The target is a type II toxin-antitoxin system RelE/ParE family toxin from Archaea, or possibly one domain of it.

Target sequence: MNKPCEVQFVNEKVQKTYEELEEKPLKDQLEKALGDIEENPFCGIQIPKRLIPKDYIKKHGISNVWKYNLPGAWRLIYSIRGGEAIIITIILDWMDHKTYEKKFKY

Starting nanobody (VHH), numbered sequentially like the target: QVQLVESGGGLVRPGGSLRLSCAASGSIFRFFSNGWYRQAPGKQRELVARISNFGKIYYADSVKGRFTISRDNAKNAVYLQMNSLKPEDTAVYYCNADRLYVDGDSYWGQGTQVTVSS

All structures and outcomes described here are predictions from a structural model and remain unverified by experiment.

For the Phe31Leu/Tyr101Ile variant, binding to the target probably persists about unchanged. The nanobody settles slightly differently: CDR1 residue 31 moves from target Glu12 and Gln15 to Glu19, while CDR3 residue 101 leaves target Val10 for Asn11, Glu12 and Gln15. CDR3 gains backbone hydrogen bonds to target Phe9, but CDR2 loses packing against target Glu6 and Ile86. These changes may offset each other, and the starting design remains the incumbent.

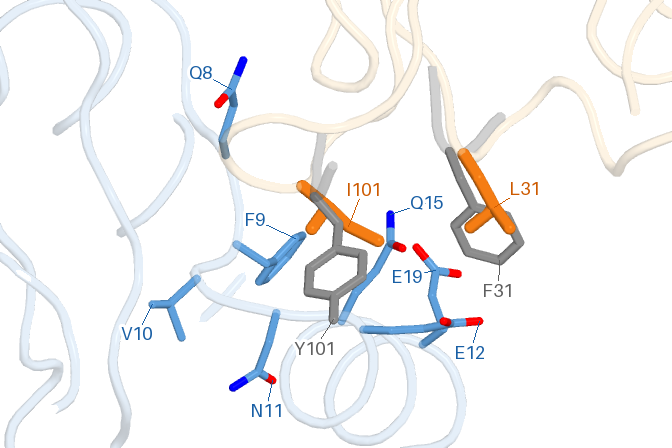
Phe31Leu/Tyr101Ile near target Val10, Glu12, Gln15 and Glu19, with the old binder overlaid on the new pose, old side chains gray, new ones orange and target residues blue. The close-ups each come from a single predicted structure, whose polar contacts are dashed; some don't hold up in repeat predictions, and the text doesn't count them.

In simulations of the complex, the Asn53Asp/Tyr101His variant binds about as favorably as the incumbent. CDR2 residue 53 only grazes the target in either form, and His101 keeps the tyrosine's contact with target Val10. A small repositioning brings framework Tyr37 and Arg45 to target Glu84 but breaks the salt bridge from binder Arg30 to target Glu19. Neither edit is kept.

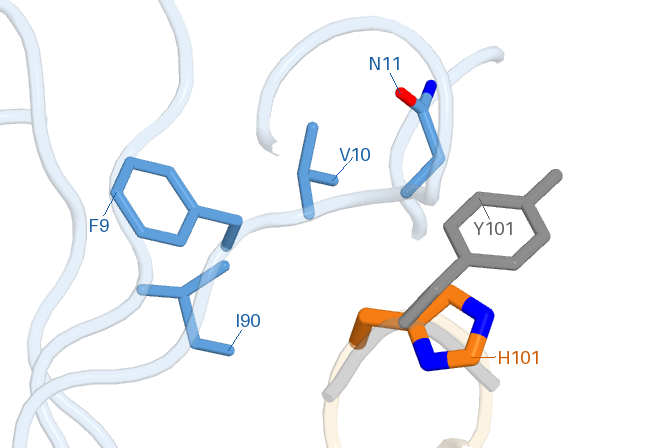
Tyr101His beside target Phe9, Val10, Asn11 and Ile90.

Ser52Gly/Lys56Asn is likely a large improvement. In CDR2, Ser52 rested against target Glu6 and Lys56 against target Glu38. Gly52 makes almost no contact, while Asn56 hydrogen-bonds to the backbone of target Cys5 and, through its own backbone, to Glu38. As the nanobody readjusts, the backbone of its Phe54 also bonds to Glu38. Removing the serine side chain may let the loop seat closer, with the short amide securing it, although the effects cannot be separated. Both edits enter the incumbent.

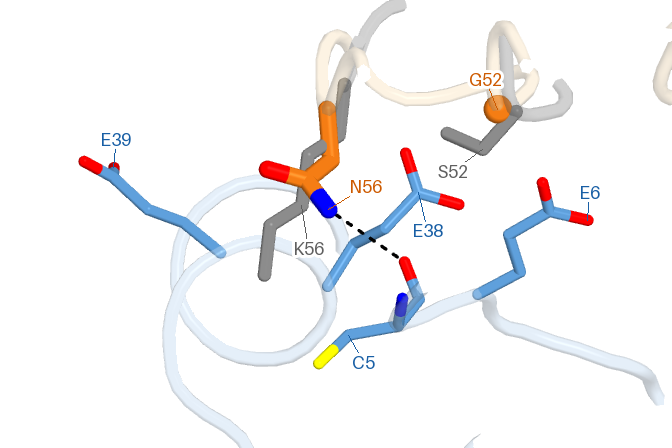
Ser52Gly/Lys56Asn near target Cys5, Glu6, Glu38 and Glu39, with the old binder overlaid on the new pose.

The predicted binding call for Asn56Arg/Val102Ile is a loss. Arg56 still engages target Glu38, but its longer side chain bonds to the backbone of target Lys3 instead of Cys5, and binder Arg50 loses contact with target Pro4. In CDR3, Ile102 preserves the valine's backbone bond to target Phe9 and its packing against Val10 and Ile90, and adds Gln8. The disturbance in CDR2 seems the likelier cause, and the incumbent stands.

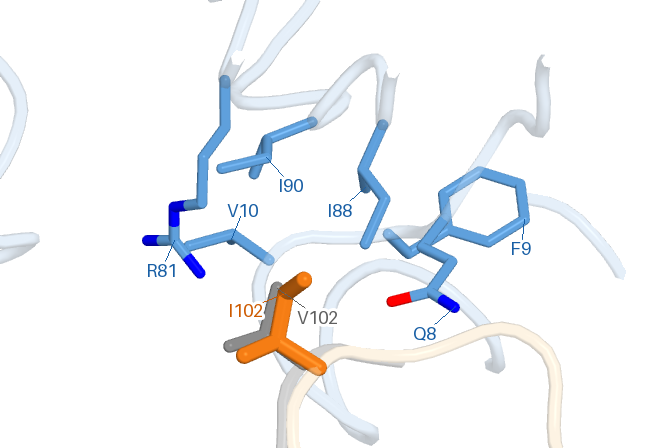
Val102Ile among target Gln8, Phe9, Val10 and Ile90.

Compared with the incumbent, Leu100Pro/Val102Pro is predicted to be roughly equivalent. Pro100 retains the backbone bond to target Phe9 and adds contact with Gln15. Pro102, which has no amide hydrogen to donate, loses its bond to Phe9 and exchanges target Ile90 for Gln8. New contacts elsewhere, including binder Phe31 against target Tyr18, may compensate. The prolines are not carried forward.

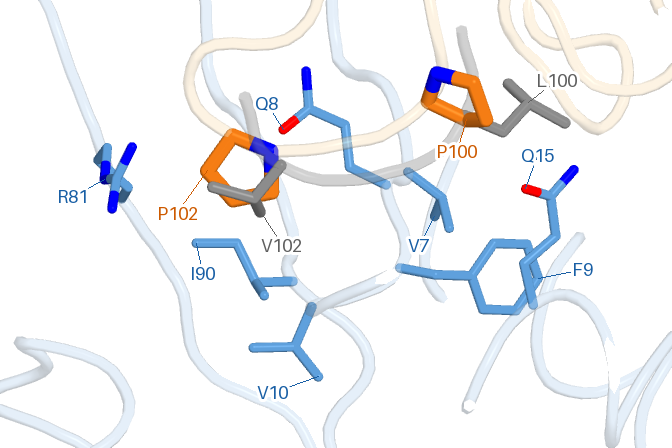
Leu100Pro/Val102Pro alongside target Gln8, Phe9, Val10 and Gln15.

Phe31Arg/Asn56Pro is expected to weaken the complex. Arg31 adds a salt bridge to target Glu19, which the phenylalanine merely lay against. Pro56, however, forfeits the hydrogen bonds to target Cys5 and Glu38 and rests on Glu39 instead. Binder Leu47 and Arg50 also let go of target Pro4. The new charge pair apparently cannot make up for a loosened CDR2, so the incumbent is retained.

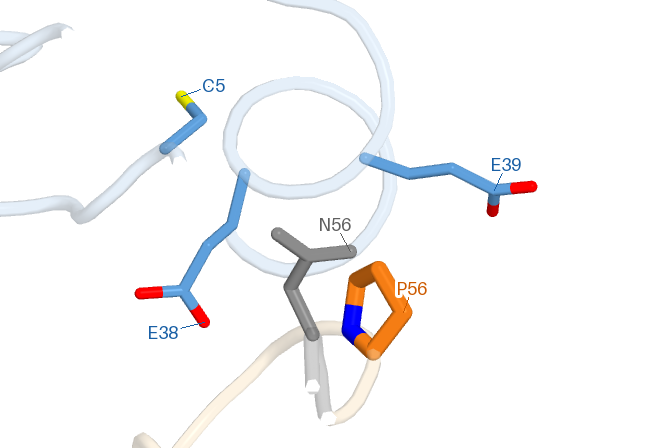
Asn56Pro near target Cys5, Glu38 and Glu39.

For the Arg50Pro/Tyr58Ser variant, binding probably deteriorates sharply. In CDR2, Pro50 still touches target Pro4 but cannot replace the arginine's salt bridge to Glu6, and binder Asp98 now lies close to that same negative charge. Ser58 is too small to cover target Asn2, Lys3 and Pro4 as the tyrosine did. Binder Asn56 also loses its bond to target Cys5. Either edit could be costly, and both are discarded.

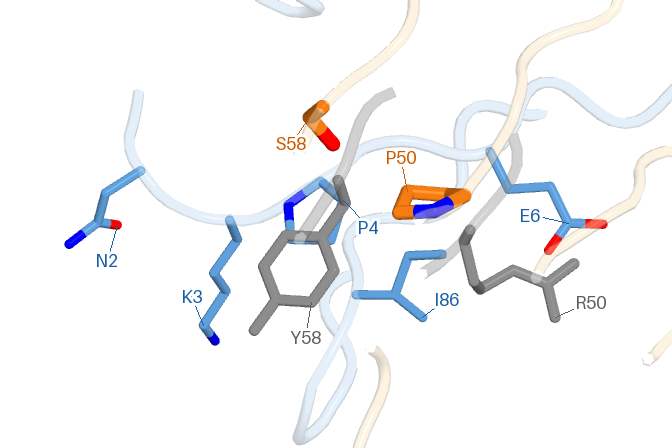
Arg50Pro/Tyr58Ser facing target Asn2, Lys3, Pro4 and Glu6.

The modelled Asn53Tyr/Tyr58Asp variant binds less favorably than the incumbent. Residue 53, previously at the margin of the interface, gains a backbone bond to target Glu38. Asp58 bonds to the backbone of target Cys5 and still touches Pro4, but gives up Asn2 and Lys3, and binder Ser33 loses its bond to target Glu6. The new polar contacts may be a poor substitute for a broad ring over the target's N-terminal loop. The incumbent stays.

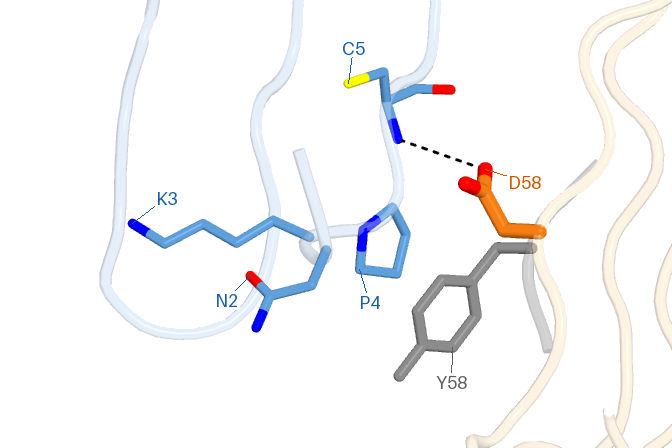
Tyr58Asp beside target Asn2, Lys3, Pro4 and Cys5.

Phe31Glu/Phe54Ile is likely a major setback, and the nanobody docks differently. Binder residue 31 leaves target Glu19 and places its new carboxylate beside target Glu12, where repulsion is expected. In CDR2, Phe54 spanned target Val7, Phe9, Tyr18, Leu34 and Glu38, whereas Ile54 reaches only Val7 and Phe9. Both changes look unfavorable, and neither is adopted.

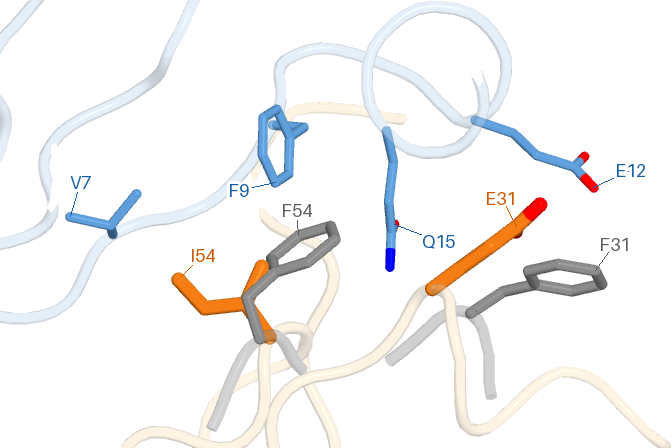
Phe31Glu/Phe54Ile near target Val7, Phe9, Glu12 and Gln15, with the old binder overlaid on the new pose.

For Phe54Ile alone, the predicted binding call is a large loss, so this edit needs no help from the glutamate to do damage. Isoleucine again misses target Tyr18 and Leu34 and loses the backbone bond to Glu38, and the nanobody slips from its position. Hydrophobicity alone appears insufficient: this pocket between the target's strand and helices seems to need the reach of a flat ring. The incumbent keeps Phe54.

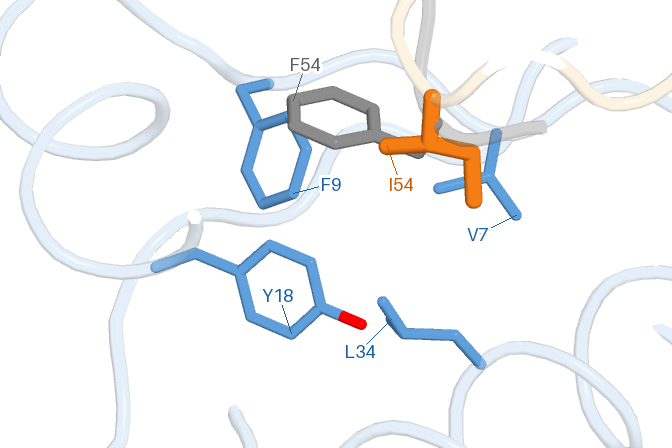
Phe54Ile at target Val7, Phe9, Tyr18 and Leu34, with the old binder overlaid on the new pose.

Relative to the incumbent, Phe54Arg is predicted to be far worse. Arg54 forms salt bridges with target Glu31 and Glu38 and still touches Val7 and Leu34, but abandons the aromatic Phe9 and Tyr18. The nanobody is displaced, and the backbone bonds from its residues 54 to 56 to target Glu38 disappear. Pairing with nearby acids apparently does not replace filling the pocket, and the edit is dropped.

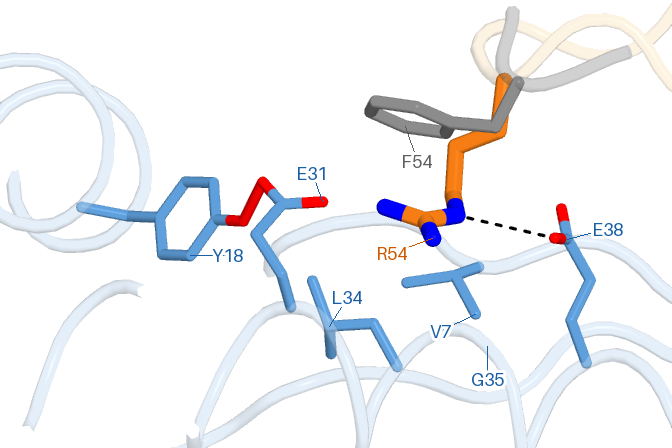
Phe54Arg among target Val7, Tyr18, Glu31, Leu34 and Glu38, with the old binder overlaid on the new pose.

Gly52Tyr/Asn56Gln is expected to weaken the complex greatly. Tyr52 puts a ring against target Glu6 and Glu38, where glycine left room. Gln56, a methylene longer than asparagine, keeps the backbone bond to Glu38 and touches Glu39 but misses target Cys5. Binder Arg50 loses its packing against target Pro4 and Glu6. The added bulk plausibly prevents CDR2 from seating closely, and the incumbent is unchanged.

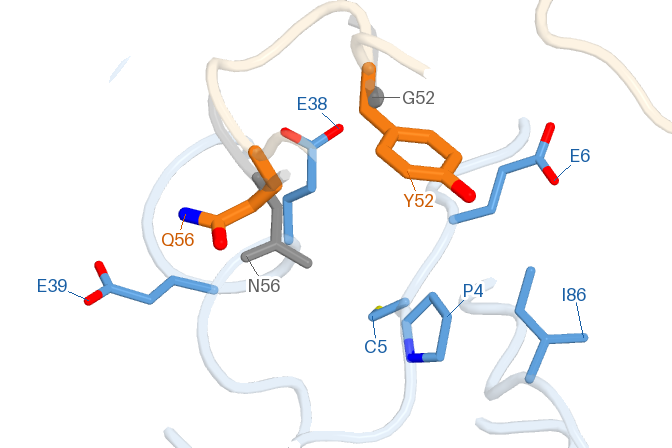
Gly52Tyr/Asn56Gln near target Cys5, Glu6, Glu38 and Glu39.

For the Phe31Trp/Leu100Ala variant, binding probably improves. The larger Trp31 keeps contact with target Glu19 and extends along the helix to Tyr18. Ala100 preserves the backbone bond to target Phe9, which does not require a leucine side chain, and binder Asn53 gains a backbone bond to target Glu38. Wider coverage of the helix, less bulk in CDR3, or both could be responsible. Both edits join the incumbent.

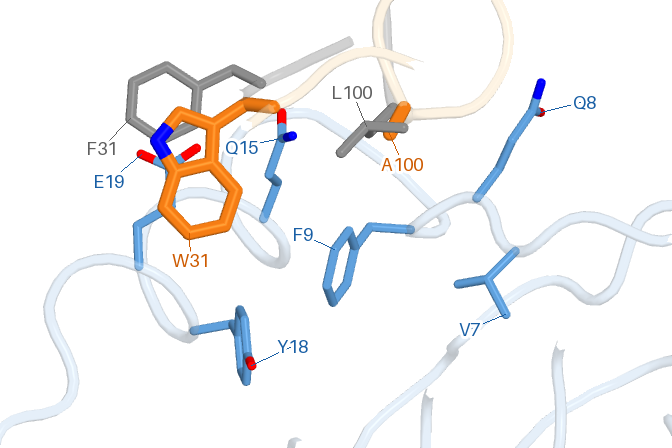
Phe31Trp/Leu100Ala beside target Phe9, Gln15, Tyr18 and Glu19.

In simulations, the Trp31Leu variant binds about as favorably as the incumbent. Leu31 gives up the packing against target Tyr18 and Glu19 but bonds to Glu19 through its backbone, while binder Asn53 gains a bond to the backbone of target Val7. The indole thus seems dispensable, which cautions against crediting it alone for the preceding gain. Trp31 nevertheless stays.

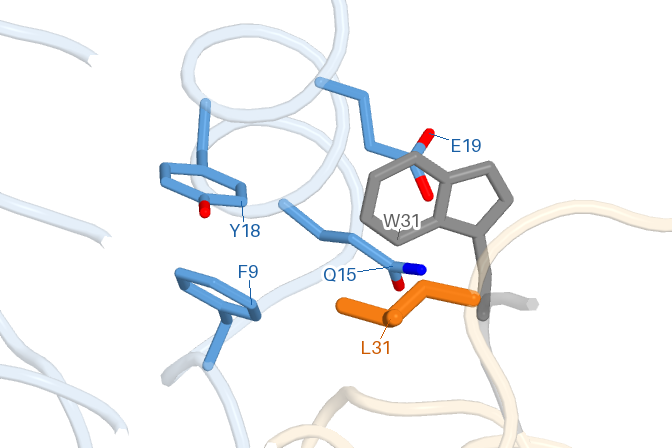
Trp31Leu near target Gln15, Tyr18 and Glu19.

Trp31Leu/Val102Ile is likely a wash. Leu31 again bonds to target Glu19 through its backbone and this time also touches Tyr18. Ile102 keeps the valine's contacts with target Phe9, Val10 and Ile90 and adds Gln8, with no evident benefit. Its tolerance here suggests that Asn56Arg caused the predicted loss from Asn56Arg/Val102Ile, although the backgrounds differ. Neither edit is retained.

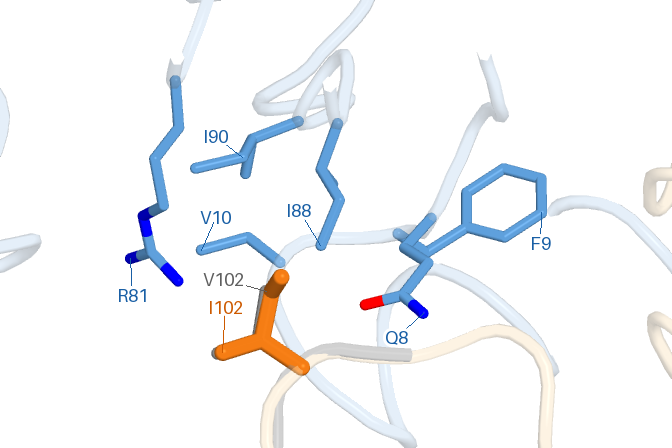
Val102Ile against target Gln8, Phe9, Val10 and Ile90.

The predicted binding call for Asn53Ala is a gain. Residue 53 bonds to target Glu38 through its backbone both before and after, so the asparagine side chain is not needed for that contact. The only addition is binder Tyr101 against target Gln15, and the contacts do not clearly explain the result. Alanine may simply be easier to accommodate in this loop. The edit enters the incumbent.

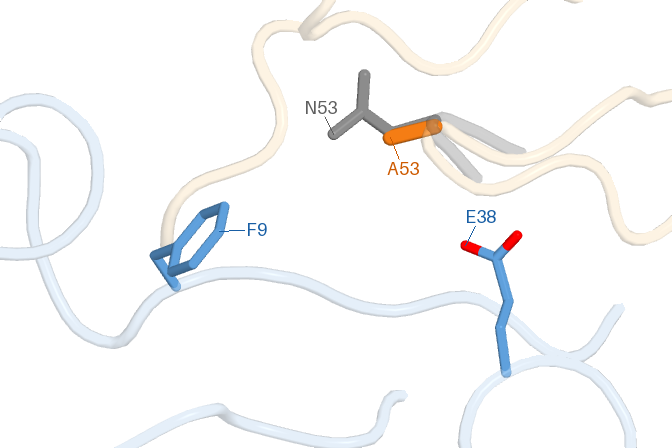
Asn53Ala near target Phe9 and Glu38.

Against the incumbent, Gly52Asp/Tyr58Arg is predicted to be far worse. Asp52 introduces a negative charge beside target Glu38, and binder Ala53 loses its backbone bond to that residue. Arg58 gains a salt bridge to target Glu6 and contact with Ile86 while keeping Pro4, but uncovers Asn2 and Lys3. Repulsion, crowding and the missing ring may all contribute, and both edits are rejected.

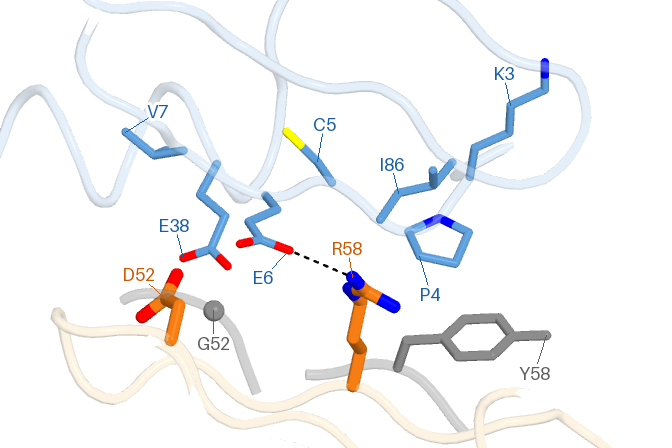
Gly52Asp/Tyr58Arg among target Lys3, Pro4, Glu6, Glu38 and Ile86.

Ser33Thr/Phe54Tyr is expected to weaken the complex. In CDR1, Thr33 leans against target Glu6 without the serine's hydrogen bond. Tyr54 reproduces the phenylalanine's contacts, but brings a hydroxyl into a largely nonpolar pocket with no new bond to show for it. Binder Tyr101 also loses target Gln15. Either substitution could account for the decline, and the incumbent stands.

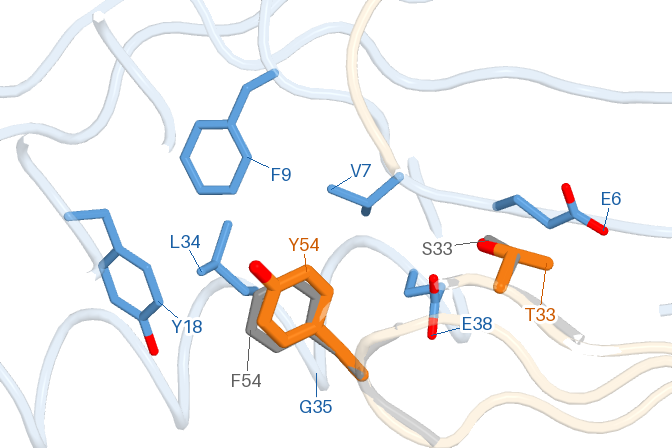
Ser33Thr/Phe54Tyr near target Glu6, Val7, Phe9, Tyr18, Leu34 and Glu38.

The best design overall carries Phe31Trp/Ser52Gly/Asn53Ala/Lys56Asn/Leu100Ala. It is predicted to bind far better than the starting nanobody, and its interface is modelled with confidence.

Final sequence: QVQLVESGGGLVRPGGSLRLSCAASGSIFRWFSNGWYRQAPGKQRELVARIGAFGNIYYADSVKGRFTISRDNAKNAVYLQMNSLKPEDTAVYYCNADRAYVDGDSYWGQGTQVTVSS

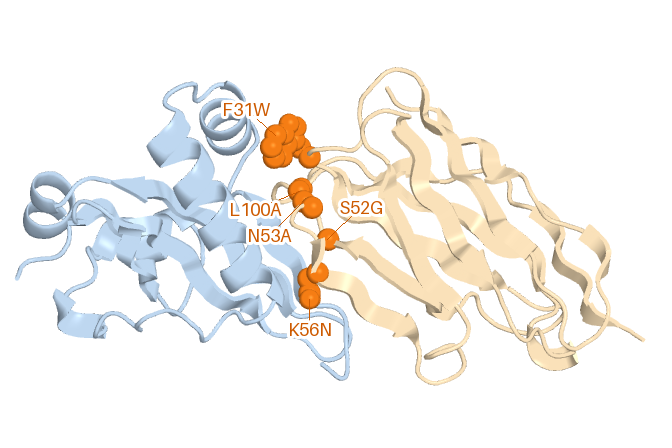
The final complex, with the target pale blue, the binder pale orange and side chains that differ from the start shown as orange spheres.

The predictions favor a binder centered on a compact CDR2, with Phe54 filling the pocket formed by target Val7, Phe9, Tyr18 and Leu34. Around it, they favor glycine at 52, alanine at 53 and asparagine at 56, a combination in which the loop's backbone bonds to target Glu38 and Asn56 reaches the backbone of target Cys5. Binder Arg50 and Ser33 supply charge and a hydrogen bond to target Glu6, while Tyr58 and framework Leu47 cover the loop around target Pro4. Support for most of these positions, apart from 53 and 54, comes from paired edits.

CDR1 and CDR3 appear more permissive. Tryptophan or leucine serves at binder position 31, near target Tyr18 and Glu19. CDR3 pairs its backbone with target Phe9, with alanine sufficient at 100 and valine or isoleucine at 102 covering target Val10 and Ile90. The predictions disfavor replacing Phe54, adding bulk at 52, lengthening or removing the amide at 56, giving up the ring at 58, and placing acids beside the target's glutamates. Although this surface is acidic, no variant that introduces an arginine to pair with it is predicted to bind better, so close fit and backbone hydrogen bonds appear to matter more than added charge.